# Nanobody variants against an acidic surface of a DUF5634 family protein

Binding an acidic surface poses a chemical problem: carboxylates are well hydrated, and a partner that covers them must make up for the water it displaces. The site on this target, a DUF5634 family protein from Bacillaceae, combined such groups with exposed strand backbone and small nonpolar patches. All structures and outcomes described here were computed predictions, and no binding was measured.

Target sequence: MEYGTREEIMNTLQQSFHSLMDTYKLEDIGLFEEQGPNGEYYIGYTINQNGGTYMLHQTYKTNHEGQFGLINKEWTIETDEPNFDDKKGYGSIEEAFQQLH

Starting nanobody sequence: QVQLQESGGGLVQPGSSLRLSCAASGKASKFYNMAWVRQAPGKGPEWVSSITSQGTLVWYATSVKGRFSISRDNPSKTLYLQMNSLRPEDSAVYYCARILFNGSTNRYGYRGQGTQVTVSS

Predicted starting complex, target first:
Amino acid sequence: MEYGTREEIMNTLQQSFHSLMDTYKLEDIGLFEEQGPNGEYYIGYTINQNGGTYMLHQTYKTNHEGQFGLINKEWTIETDEPNFDDKKGYGSIEEAFQQLH
Amino acid sequence: QVQLQESGGGLVQPGSSLRLSCAASGKASKFYNMAWVRQAPGKGPEWVSSITSQGTLVWYATSVKGRFSISRDNPSKTLYLQMNSLRPEDSAVYYCARILFNGSTNRYGYRGQGTQVTVSS
């Protein structure tokens, strides 16, 4: 299991902003981070697309040194949009984005 | 998806205290980073306070720091705002909301109808 500091993970995600905006024609993109139960952290992106807001994230856990490691490769899509339930189990960010269009 | 309902507002005199509550219901599978935001008539929304999903960090607007206290009880899915030493300028509709961006500008979602706080002599 590969670990990184929070800063390293955030920097890696930020490096993809322009590529993701261009590829998927996003209206906006930013970082998403939210702590979960049992020492879990949800980290990824908040995007705006077609007037909707979506959070695409993976789940991390910290080790004894406060470093973050993925618990699996899955991506989750969350949203507050009506008629769209949260969905998980996507094997890549590309797969998750394809669910949005 | 998630429904939020604010309560605990009222009409009070300056110097009084109120405790606002925000109850979450619906298909919430986790806990969220949350904020209290207020809006006075004819004004735009004003951020008041924020708390992390597990309650580990809190923040306050300068105008309320030292008087207001944000807290949460995750087992009951309830967020609180304790407001002490209330002033007329605190009069507003108060909303709880989920914080959707952790960047330079916060964006909010999942807000309820709000609860009115009126402070007047």
């Amino acid at each position: 299991m590969e670990y990184g500091t929070r800063e390293e993970i955030m920097n890696t995600l930020q490096q993809s902003f322009h590529s993701l905006m261009d590829t998927y024609k996003l209206e906006d993109i930013g970082l998403f981070e939210e702590q979960g139960p049992n020492g879990e952290y949800y980290i990824g992106y908040t995007i705006n697309q077609n007037g909707g807001t979506y959070m695409l994230h993976q789940t991390y856990k910290t080790n004894h040194e406060g470093q973050f490691g993925l618990i699996n490769k899955e991506w989750t899509i969350e949203t507050d949009e009506p008629n769209f339930d949260d969905k998980k189990g996507y094997g890549s960010i590309e797969e998750a984005f394809q669910q949005l269009h | 998806q998630v429904q939020l309902q604010e309560s605990g507002g009222g009409l009070v005199q300056p110097g009084s205290s109120l405790r606002l509550s925000c109850a979450a219901s619906g298909k919430a599978s986790k806990f969220y980073n949350m904020a209290w935001v207020r809006q006075a008539p004819g004004k735009g929304p004003e951020w008041v306070s924020s708390i992390t999903s597990q309650g580990t960090l809190v923040w306050y607007a300068t105008s309320v720091k030292g008087r207001f206290s944000i807290s949460r009880d995750n087992p009951s899915k309830t967020l609180y705002l304790q407001m002490n030493s209330l002033r007329p300028e605190d009069s507003a509709v108060y909303y709880c909301a989920r914080i959707l961006f952790n960047g330079s500008t916060n964006r909010y979602g999942y807000r309820g109808q709000g609860t009115q706080v009126t402070v007047s002599s």

Residues are numbered sequentially along each chain, not by an antibody scheme, and belong to the binder unless assigned to the target. Each design was made from the current lead, initially the starting nanobody.

## Lys27 to Asn and Lys30 to Asn

With Lys27 to Asn and Lys30 to Asn engineered into CDR1, the nanobody was predicted to be a looser partner. Lys30 had formed salt bridges with target Glu34 and Glu78 and rested against target Tyr42, whereas Lys27 had no consistent contact. The variant could not be placed reliably, plausibly because a short, neutral amide cannot replace those ion pairs.

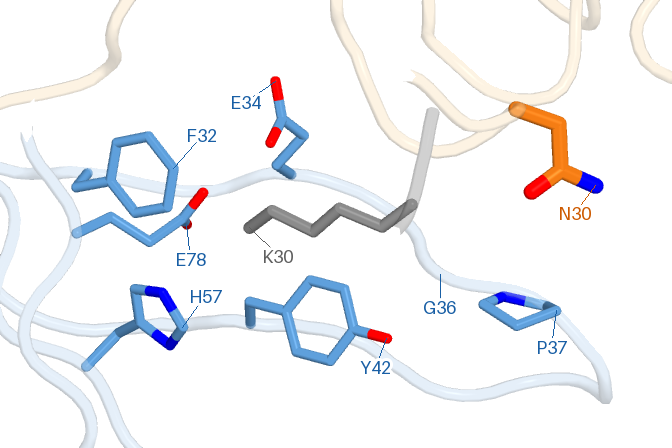
Lys30 to Asn overlaid on the earlier pose, with the old side chain gray, the new one orange and target residues, including Glu34, Tyr42 and Glu78, blue. These views use one predicted model apiece and draw its polar contacts as dashes; the text goes by what most predictions agree on, which may be fewer bonds.

## Ser53 to Gln and Phe101 to Leu

The variant carrying Ser53 to Gln and Phe101 to Leu underperformed the current lead in predicted binding. Ser53 in CDR2 had hydrogen-bonded to the backbone of target Gln35, and Phe101 in CDR3 had covered target Ile29, Gly30 and Thr46. No dependable pose emerged, but glutamine may have been too long, or leucine a poor substitute for a flat ring.

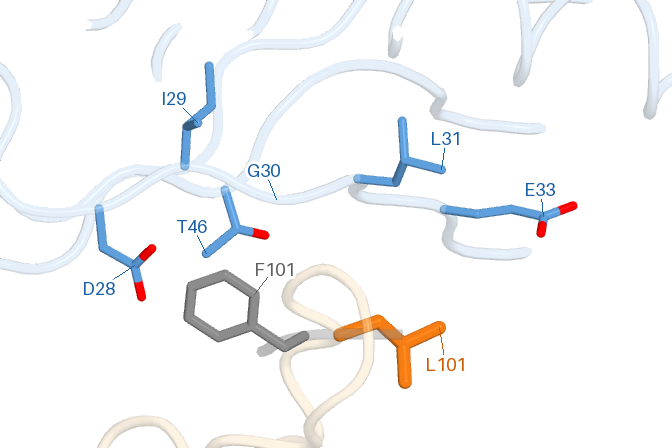
Phe101 to Leu, with target Ile29, Gly30 and Thr46.

## Asn33 to Leu and Tyr110 to Pro

Asn33 to Leu with Tyr110 to Pro gave a weaker predicted binder. Asn33 in CDR1 had hydrogen-bonded to the backbone of target Glu33, and Tyr110 in CDR3 to that of target Thr79. Neither new side chain can donate a hydrogen bond, which may explain the loss, although the new pose was uncertain.

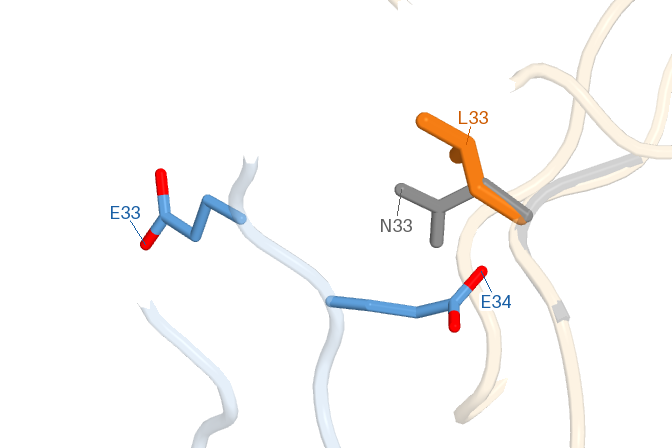
Asn33 to Leu on the earlier pose, with target Glu33 and Glu34.

## Arg98 to Met and Phe101 to Asn

The computed outcome for Arg98 to Met with Phe101 to Asn was a loss. These CDR3 edits removed both the charge that had paired with target Glu34 and Glu78 and the ring over target Gly30. Either could have been responsible, and the variant found no convincing position.

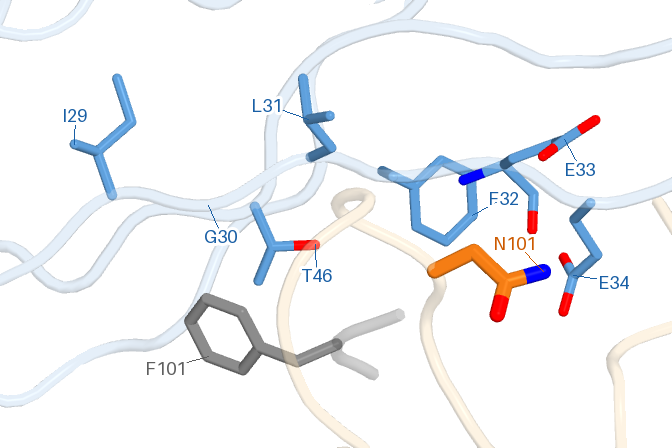
Phe101 to Asn on the earlier pose, with target Ile29, Gly30 and Thr46.

## Arg107 to Lys and Gly109 to Asp

Applied to the current lead, Arg107 to Lys and Gly109 to Asp disfavored modelled binding. In CDR3, Arg107 had hydrogen-bonded to target Asn48, and Gly109 had grazed target Asp80. The new geometry was unresolved, but lysine's shorter reach or repulsion between the aspartates could have contributed.

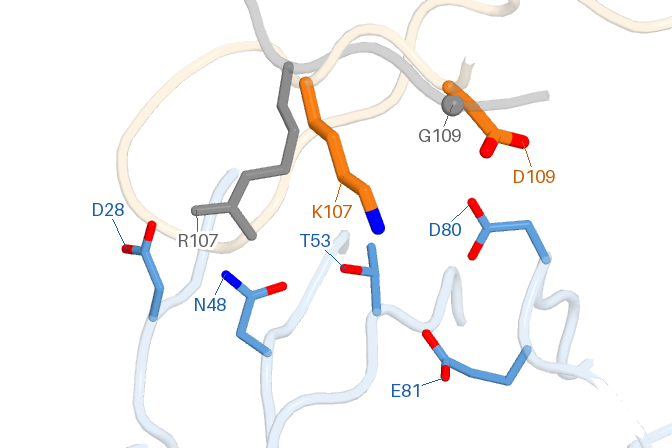
Arg107 to Lys and Gly109 to Asp on the earlier pose, with target Asp28, Asn48 and Asp80.

## Lys30 to Gly and Tyr32 to Phe

With Lys30 to Gly and Tyr32 to Phe, predicted binding deteriorated. Phenylalanine kept the ring that had lain against target Glu34, while glycine deleted the side chain bridging target Glu34 and Glu78. The lost charge seemed the likelier cause, though there was no trustworthy pose to support this.

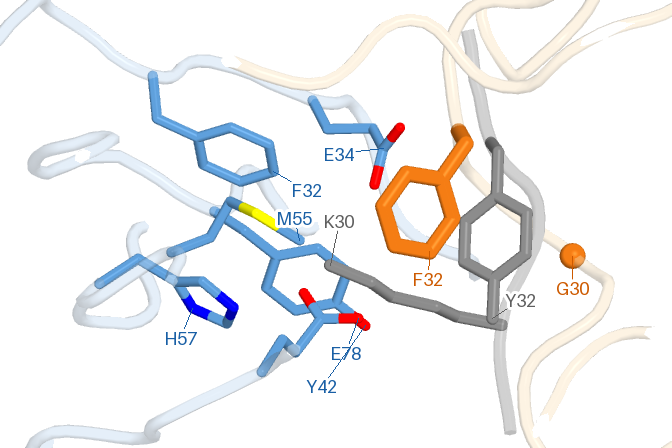
Lys30 to Gly and Tyr32 to Phe on the earlier pose, with target Glu34, Tyr42 and Glu78.

## Lys30 to Arg and Tyr32 to Gly

Introducing Lys30 to Arg and Tyr32 to Gly made the nanobody a tighter predicted partner, and this design became the current lead. Arg30 kept the salt bridge to target Glu78, though not to Glu34, and added a hydrogen bond to target Tyr42. Gly32 only brushed target Glu34.

The pose shifted, bringing hydrogen bonds from Lys27 to the backbone of target Phe84 and from Tyr110 to target Glu81, while Phe101 left target Thr46. Arginine's broad guanidinium group may have suited the neighboring acid and phenol, and removing the Tyr32 ring may have let the loop resettle. Neither edit was tested alone.

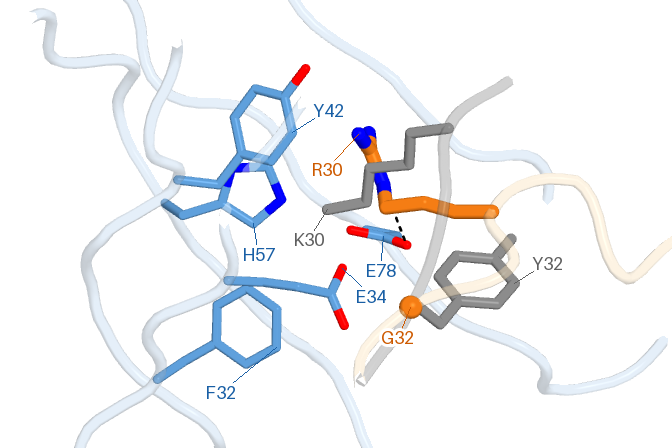
Lys30 to Arg and Tyr32 to Gly, with target Glu34, Tyr42 and Glu78.

## Arg30 to Asn and Arg107 to Phe

The variant with Arg30 to Asn and Arg107 to Phe fell far short of the current lead in predicted binding. In that lead, Arg30 paired with target Glu78 and Arg107 now paired with target Asp28. Neutralizing both probably removed anchors on separate parts of the site, and no reliable pose remained.

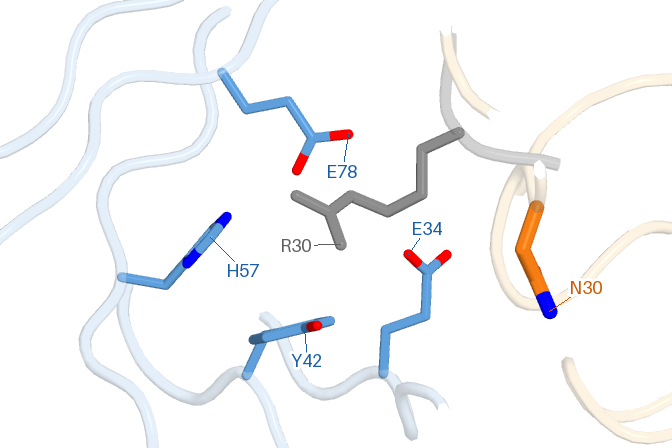
Arg30 to Asn on the earlier pose, with target Glu34, Tyr42 and Glu78.

## Arg30 to Trp and Gln54 to Ser

Arg30 to Trp with Gln54 to Ser produced a much weaker predicted binder. Tryptophan is flat, like a guanidinium group, but offers no charge to target Glu78. In CDR2, serine has less surface than the glutamine that had lain along target Gln35 and Gly36. The variant's placement was too uncertain to separate these possible effects.

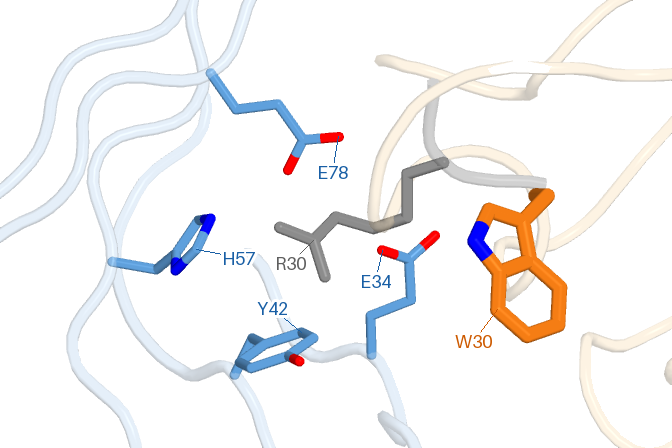
Arg30 to Trp, with target Glu34, Tyr42, His57 and Glu78.

## Gly32 to Arg and Arg98 to Asn

The modelled result of Gly32 to Arg with Arg98 to Asn was a large loss. Arg98 had bridged target Glu34 and Glu78, and the variant lacked a well-defined pose. Net charge was unchanged, suggesting that the location of the arginine mattered, or that position 32 no longer had room for bulk.

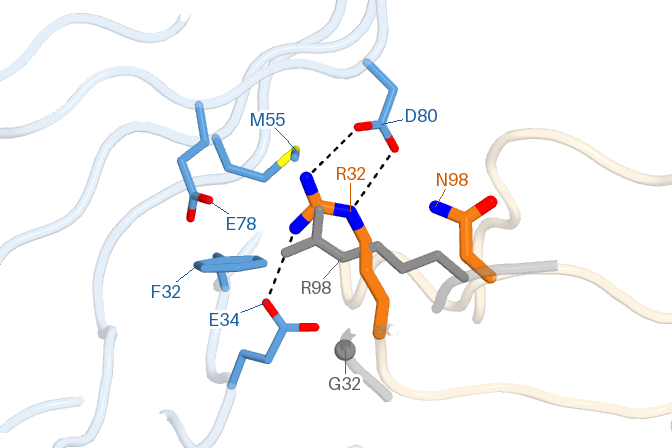
Gly32 to Arg and Arg98 to Asn, with target Glu34, Glu78 and Asp80.

## Gln54 to Phe and Arg107 to Phe

Gln54 to Phe and Arg107 to Phe strongly disfavored predicted binding. Aromatic rings replaced the glutamine beside target Gln35 and Gly36 and the arginine paired with target Asp28. No credible complex resulted, perhaps because nonpolar bulk offers little to such polar surroundings.

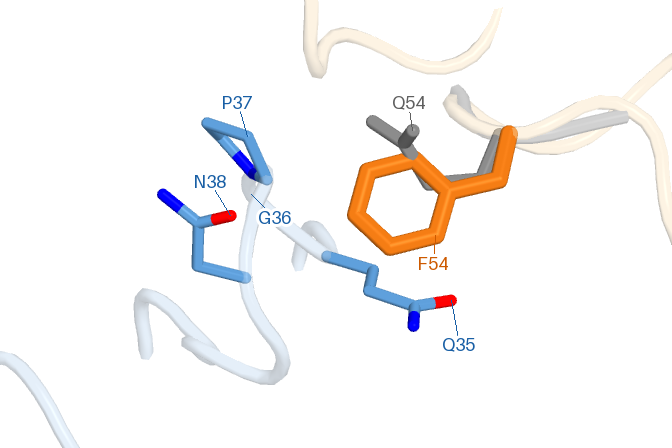
Gln54 to Phe on the earlier pose, with target Gln35, Gly36 and Pro37.

## Arg98 to Lys and Arg107 to Met

After Arg98 to Lys and Arg107 to Met, computed binding deteriorated sharply. Lysine retained a charge for target Glu34 and Glu78, but with less reach and hydrogen-bonding capacity, while methionine could not form an ion pair with target Asp28. The pose was indeterminate, and whether lysine alone would be tolerated remained open.

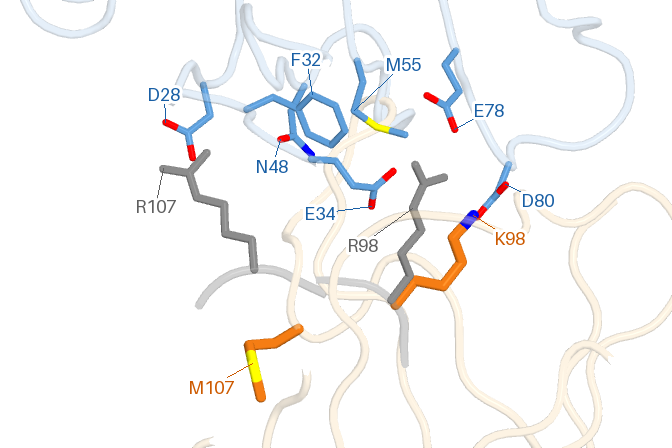
Arg98 to Lys and Arg107 to Met on the earlier pose, with target Asp28, Glu34 and Glu78.

## Arg30 to Tyr and Arg107 to Glu

Building in Arg30 to Tyr and Arg107 to Glu was predicted to give the target a far looser partner. Tyrosine removed the charge facing target Glu78, and glutamate reversed the one facing target Asp28. Attraction there may have become repulsion, although the new contacts could not be assigned.

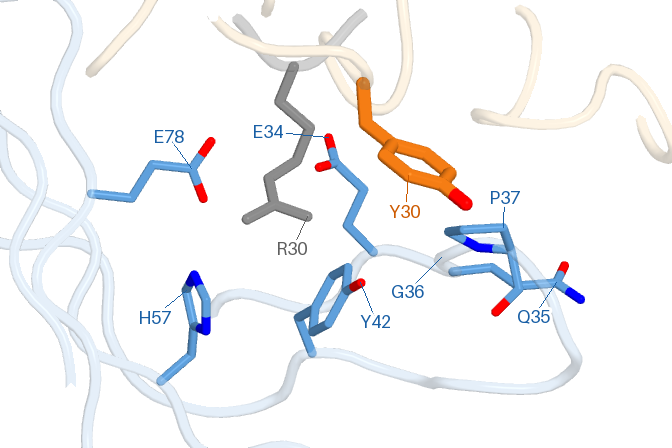
Arg30 to Tyr on the earlier pose, with target Glu34, Tyr42 and Glu78.

## Ser29 to Asn and Tyr110 to Arg

The variant with Ser29 to Asn and Tyr110 to Arg roughly paralleled the current lead in predicted binding and was not carried forward. Position 29 in CDR1 traded a marginal contact with target Asp86 for one with target Glu78. Tyr110 had packed against target Asp80 and Glu81 and hydrogen-bonded to the latter, whereas Arg110 bonded to the backbone of target Asp80. The added charge formed no salt bridge despite its acidic neighbors.

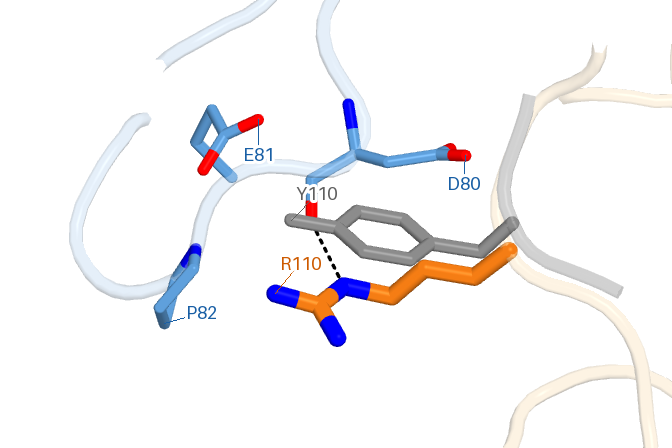
Tyr110 to Arg, with target Asp80, Glu81 and Pro82.

## Ala28 to Lys and Thr56 to Asn

Ala28 to Lys with Thr56 to Asn gave a much stronger predicted binder, which became the current lead. Ala28 in CDR1 had made no stable contact, and Lys28 only skimmed target Asp80. Position 56 in CDR2 stayed at the fringe of target Gln35.

Elsewhere, Phe101 regained target Thr46, and Asn102 added a hydrogen bond to the backbone of target Glu33. Longer-range attraction or better seating of CDR3 may have helped, but the edited residues' own contacts did not explain so large a gain.

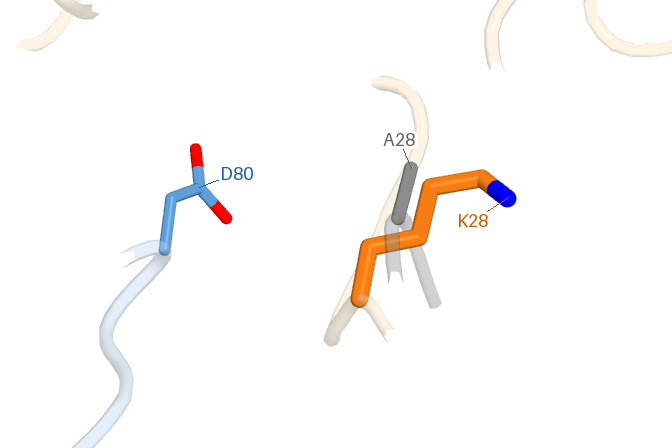
Ala28 to Lys, with target Asp80.

## Asn33 to Asp and Ile99 to Arg

Against the current lead, the predicted outcome for Asn33 to Asp with Ile99 to Arg was a loss. Asp33 kept its main-chain hydrogen bond to target Glu34 but set a negative charge close to that carboxylate. Both Asp33 and Asn102 lacked the earlier bonds to the backbone of target Glu33. Arg99 in CDR3, like the isoleucine, hardly reached target Glu34, so position 33 seemed the likelier cause.

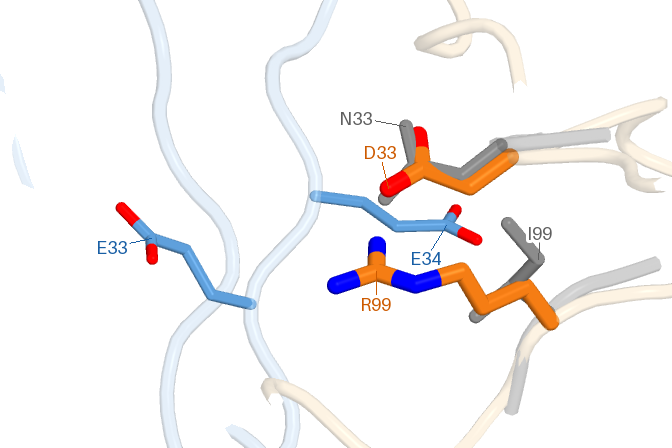
Asn33 to Asp and Ile99 to Arg, with target Glu33 and Glu34.

## Asn33 to Arg and Asn102 to Phe

Asn33 to Arg and Asn102 to Phe heavily disfavored modelled binding. Both positions lost their hydrogen bonds to the backbone of target Glu33. Phe102 also gave up main-chain pairing with target Leu31, lying instead against target Asp28, Ile29 and Thr46 through Asn48.

Leu100 lost its backbone bond to target Thr46, and Phe101 came away from target Gly30 and Thr46. New salt bridges from Lys28 to target Glu78 and Asp80 did not compensate, suggesting that extra ion pairs could not replace a well-seated CDR3.

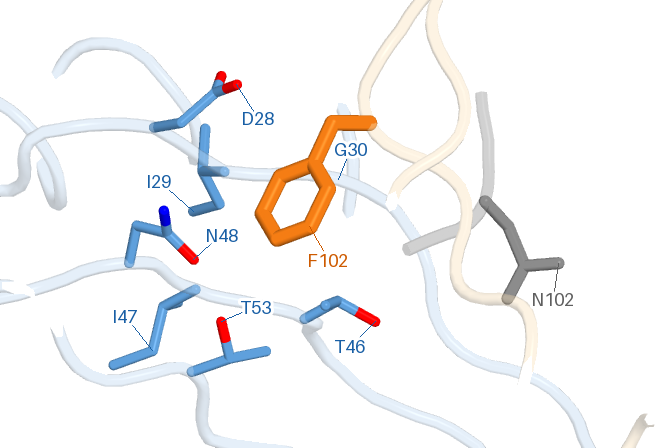
Asn102 to Phe, with the old binder overlaid on the new pose, beside target Asp28, Ile29, Thr46, Ile47 and Asn48.

## Arg30 to Ser and Phe101 to Tyr

With Arg30 to Ser and Phe101 to Tyr, predicted binding declined. In the current lead, Arg30 bridged target Glu34 and Glu78 and leaned on target Tyr42, whereas serine made no lasting contact. Tyr101 preserved the ring's packing and added hydrogen bonds to target Asp28 and Asn48. Lys28 paired with target Glu78, but Asn102 lost its bond to target Glu33. Losing the arginine probably outweighed the additions.

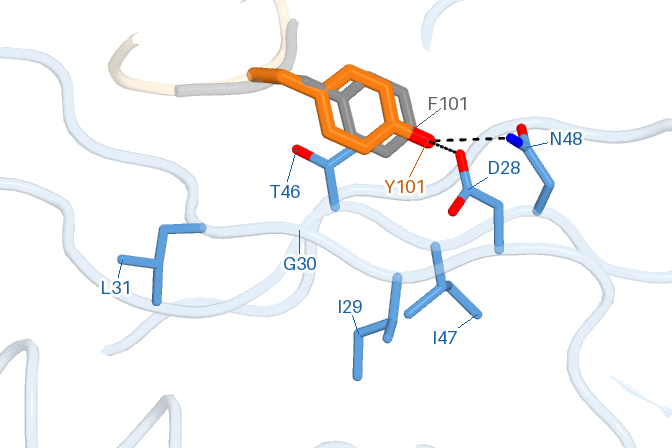
Phe101 to Tyr, with target Asp28, Gly30, Thr46 and Asn48.

## Asn33 to Gly and Arg98 to Trp

With Asn33 to Gly and Arg98 to Trp, the nanobody was expected to be a much looser partner. Asn33 had hydrogen-bonded to target Glu33 and Glu34, and Arg98 had engaged target Glu34, Glu78 and Asp80. The variant could not be positioned with confidence, plausibly because the amide was gone and a bulky neutral ring suited the acidic cluster poorly.

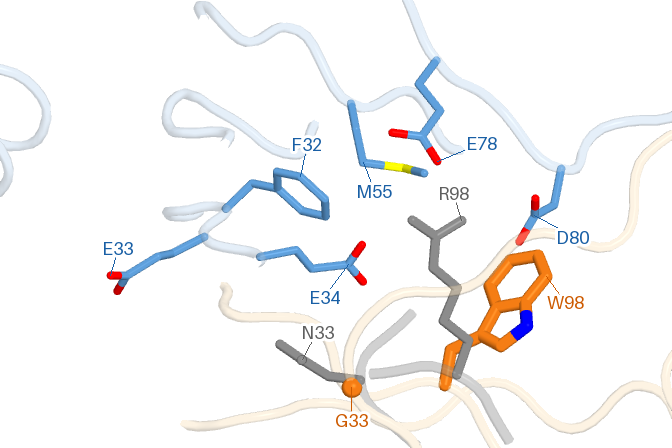
Arg98 to Trp and Asn33 to Gly on the earlier pose, with target Glu33, Glu34, Glu78 and Asp80.

## The final design

The best design overall carried Ala28 to Lys, Lys30 to Arg, Tyr32 to Gly and Thr56 to Asn. It was predicted to bind far better than the start, with moderate confidence in the interface.

Final sequence: QVQLQESGGGLVQPGSSLRLSCAASGKKSRFGNMAWVRQAPGKGPEWVSSITSQGNLVWYATSVKGRFSISRDNPSKTLYLQMNSLRPEDSAVYYCARILFNGSTNRYGYRGQGTQVTVSS

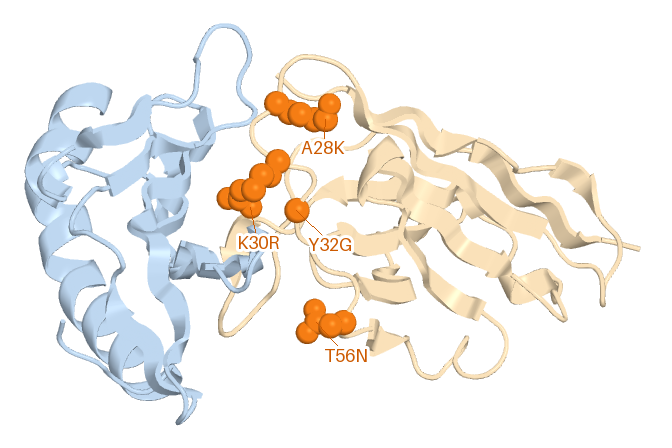
The final complex, with the target pale blue, the binder pale orange and side chains that differ from the start as orange spheres.

## What this target wants from a binder

The predictions favored long, positive side chains facing specific carboxylates: Arg30 and Arg98 at target Glu34 and Glu78, with Arg98 also reaching target Asp80, and Arg107 at target Asp28. They also favored small, neutral hydrogen-bond donors along the exposed target backbone, namely Asn33, Ser53 and Asn102, with Gln54 alongside. Leu100 supplied nonpolar contact with target Met55, and the ring of Phe101 covered target Gly30 and Thr46. Lys28, Gly32 and Asn56 accompanied the gains while making little direct contact.

Because edits came in pairs, these individual preferences remain inferences. The predictions argued against neutralizing or reversing the anchoring arginines, placing acids beside target Glu34 or Asp80, and replacing the backbone-binding asparagines with bulky residues. Added positive charge did not reliably help, and appeared most useful when the backbone hydrogen bonds and CDR3 packing stayed intact.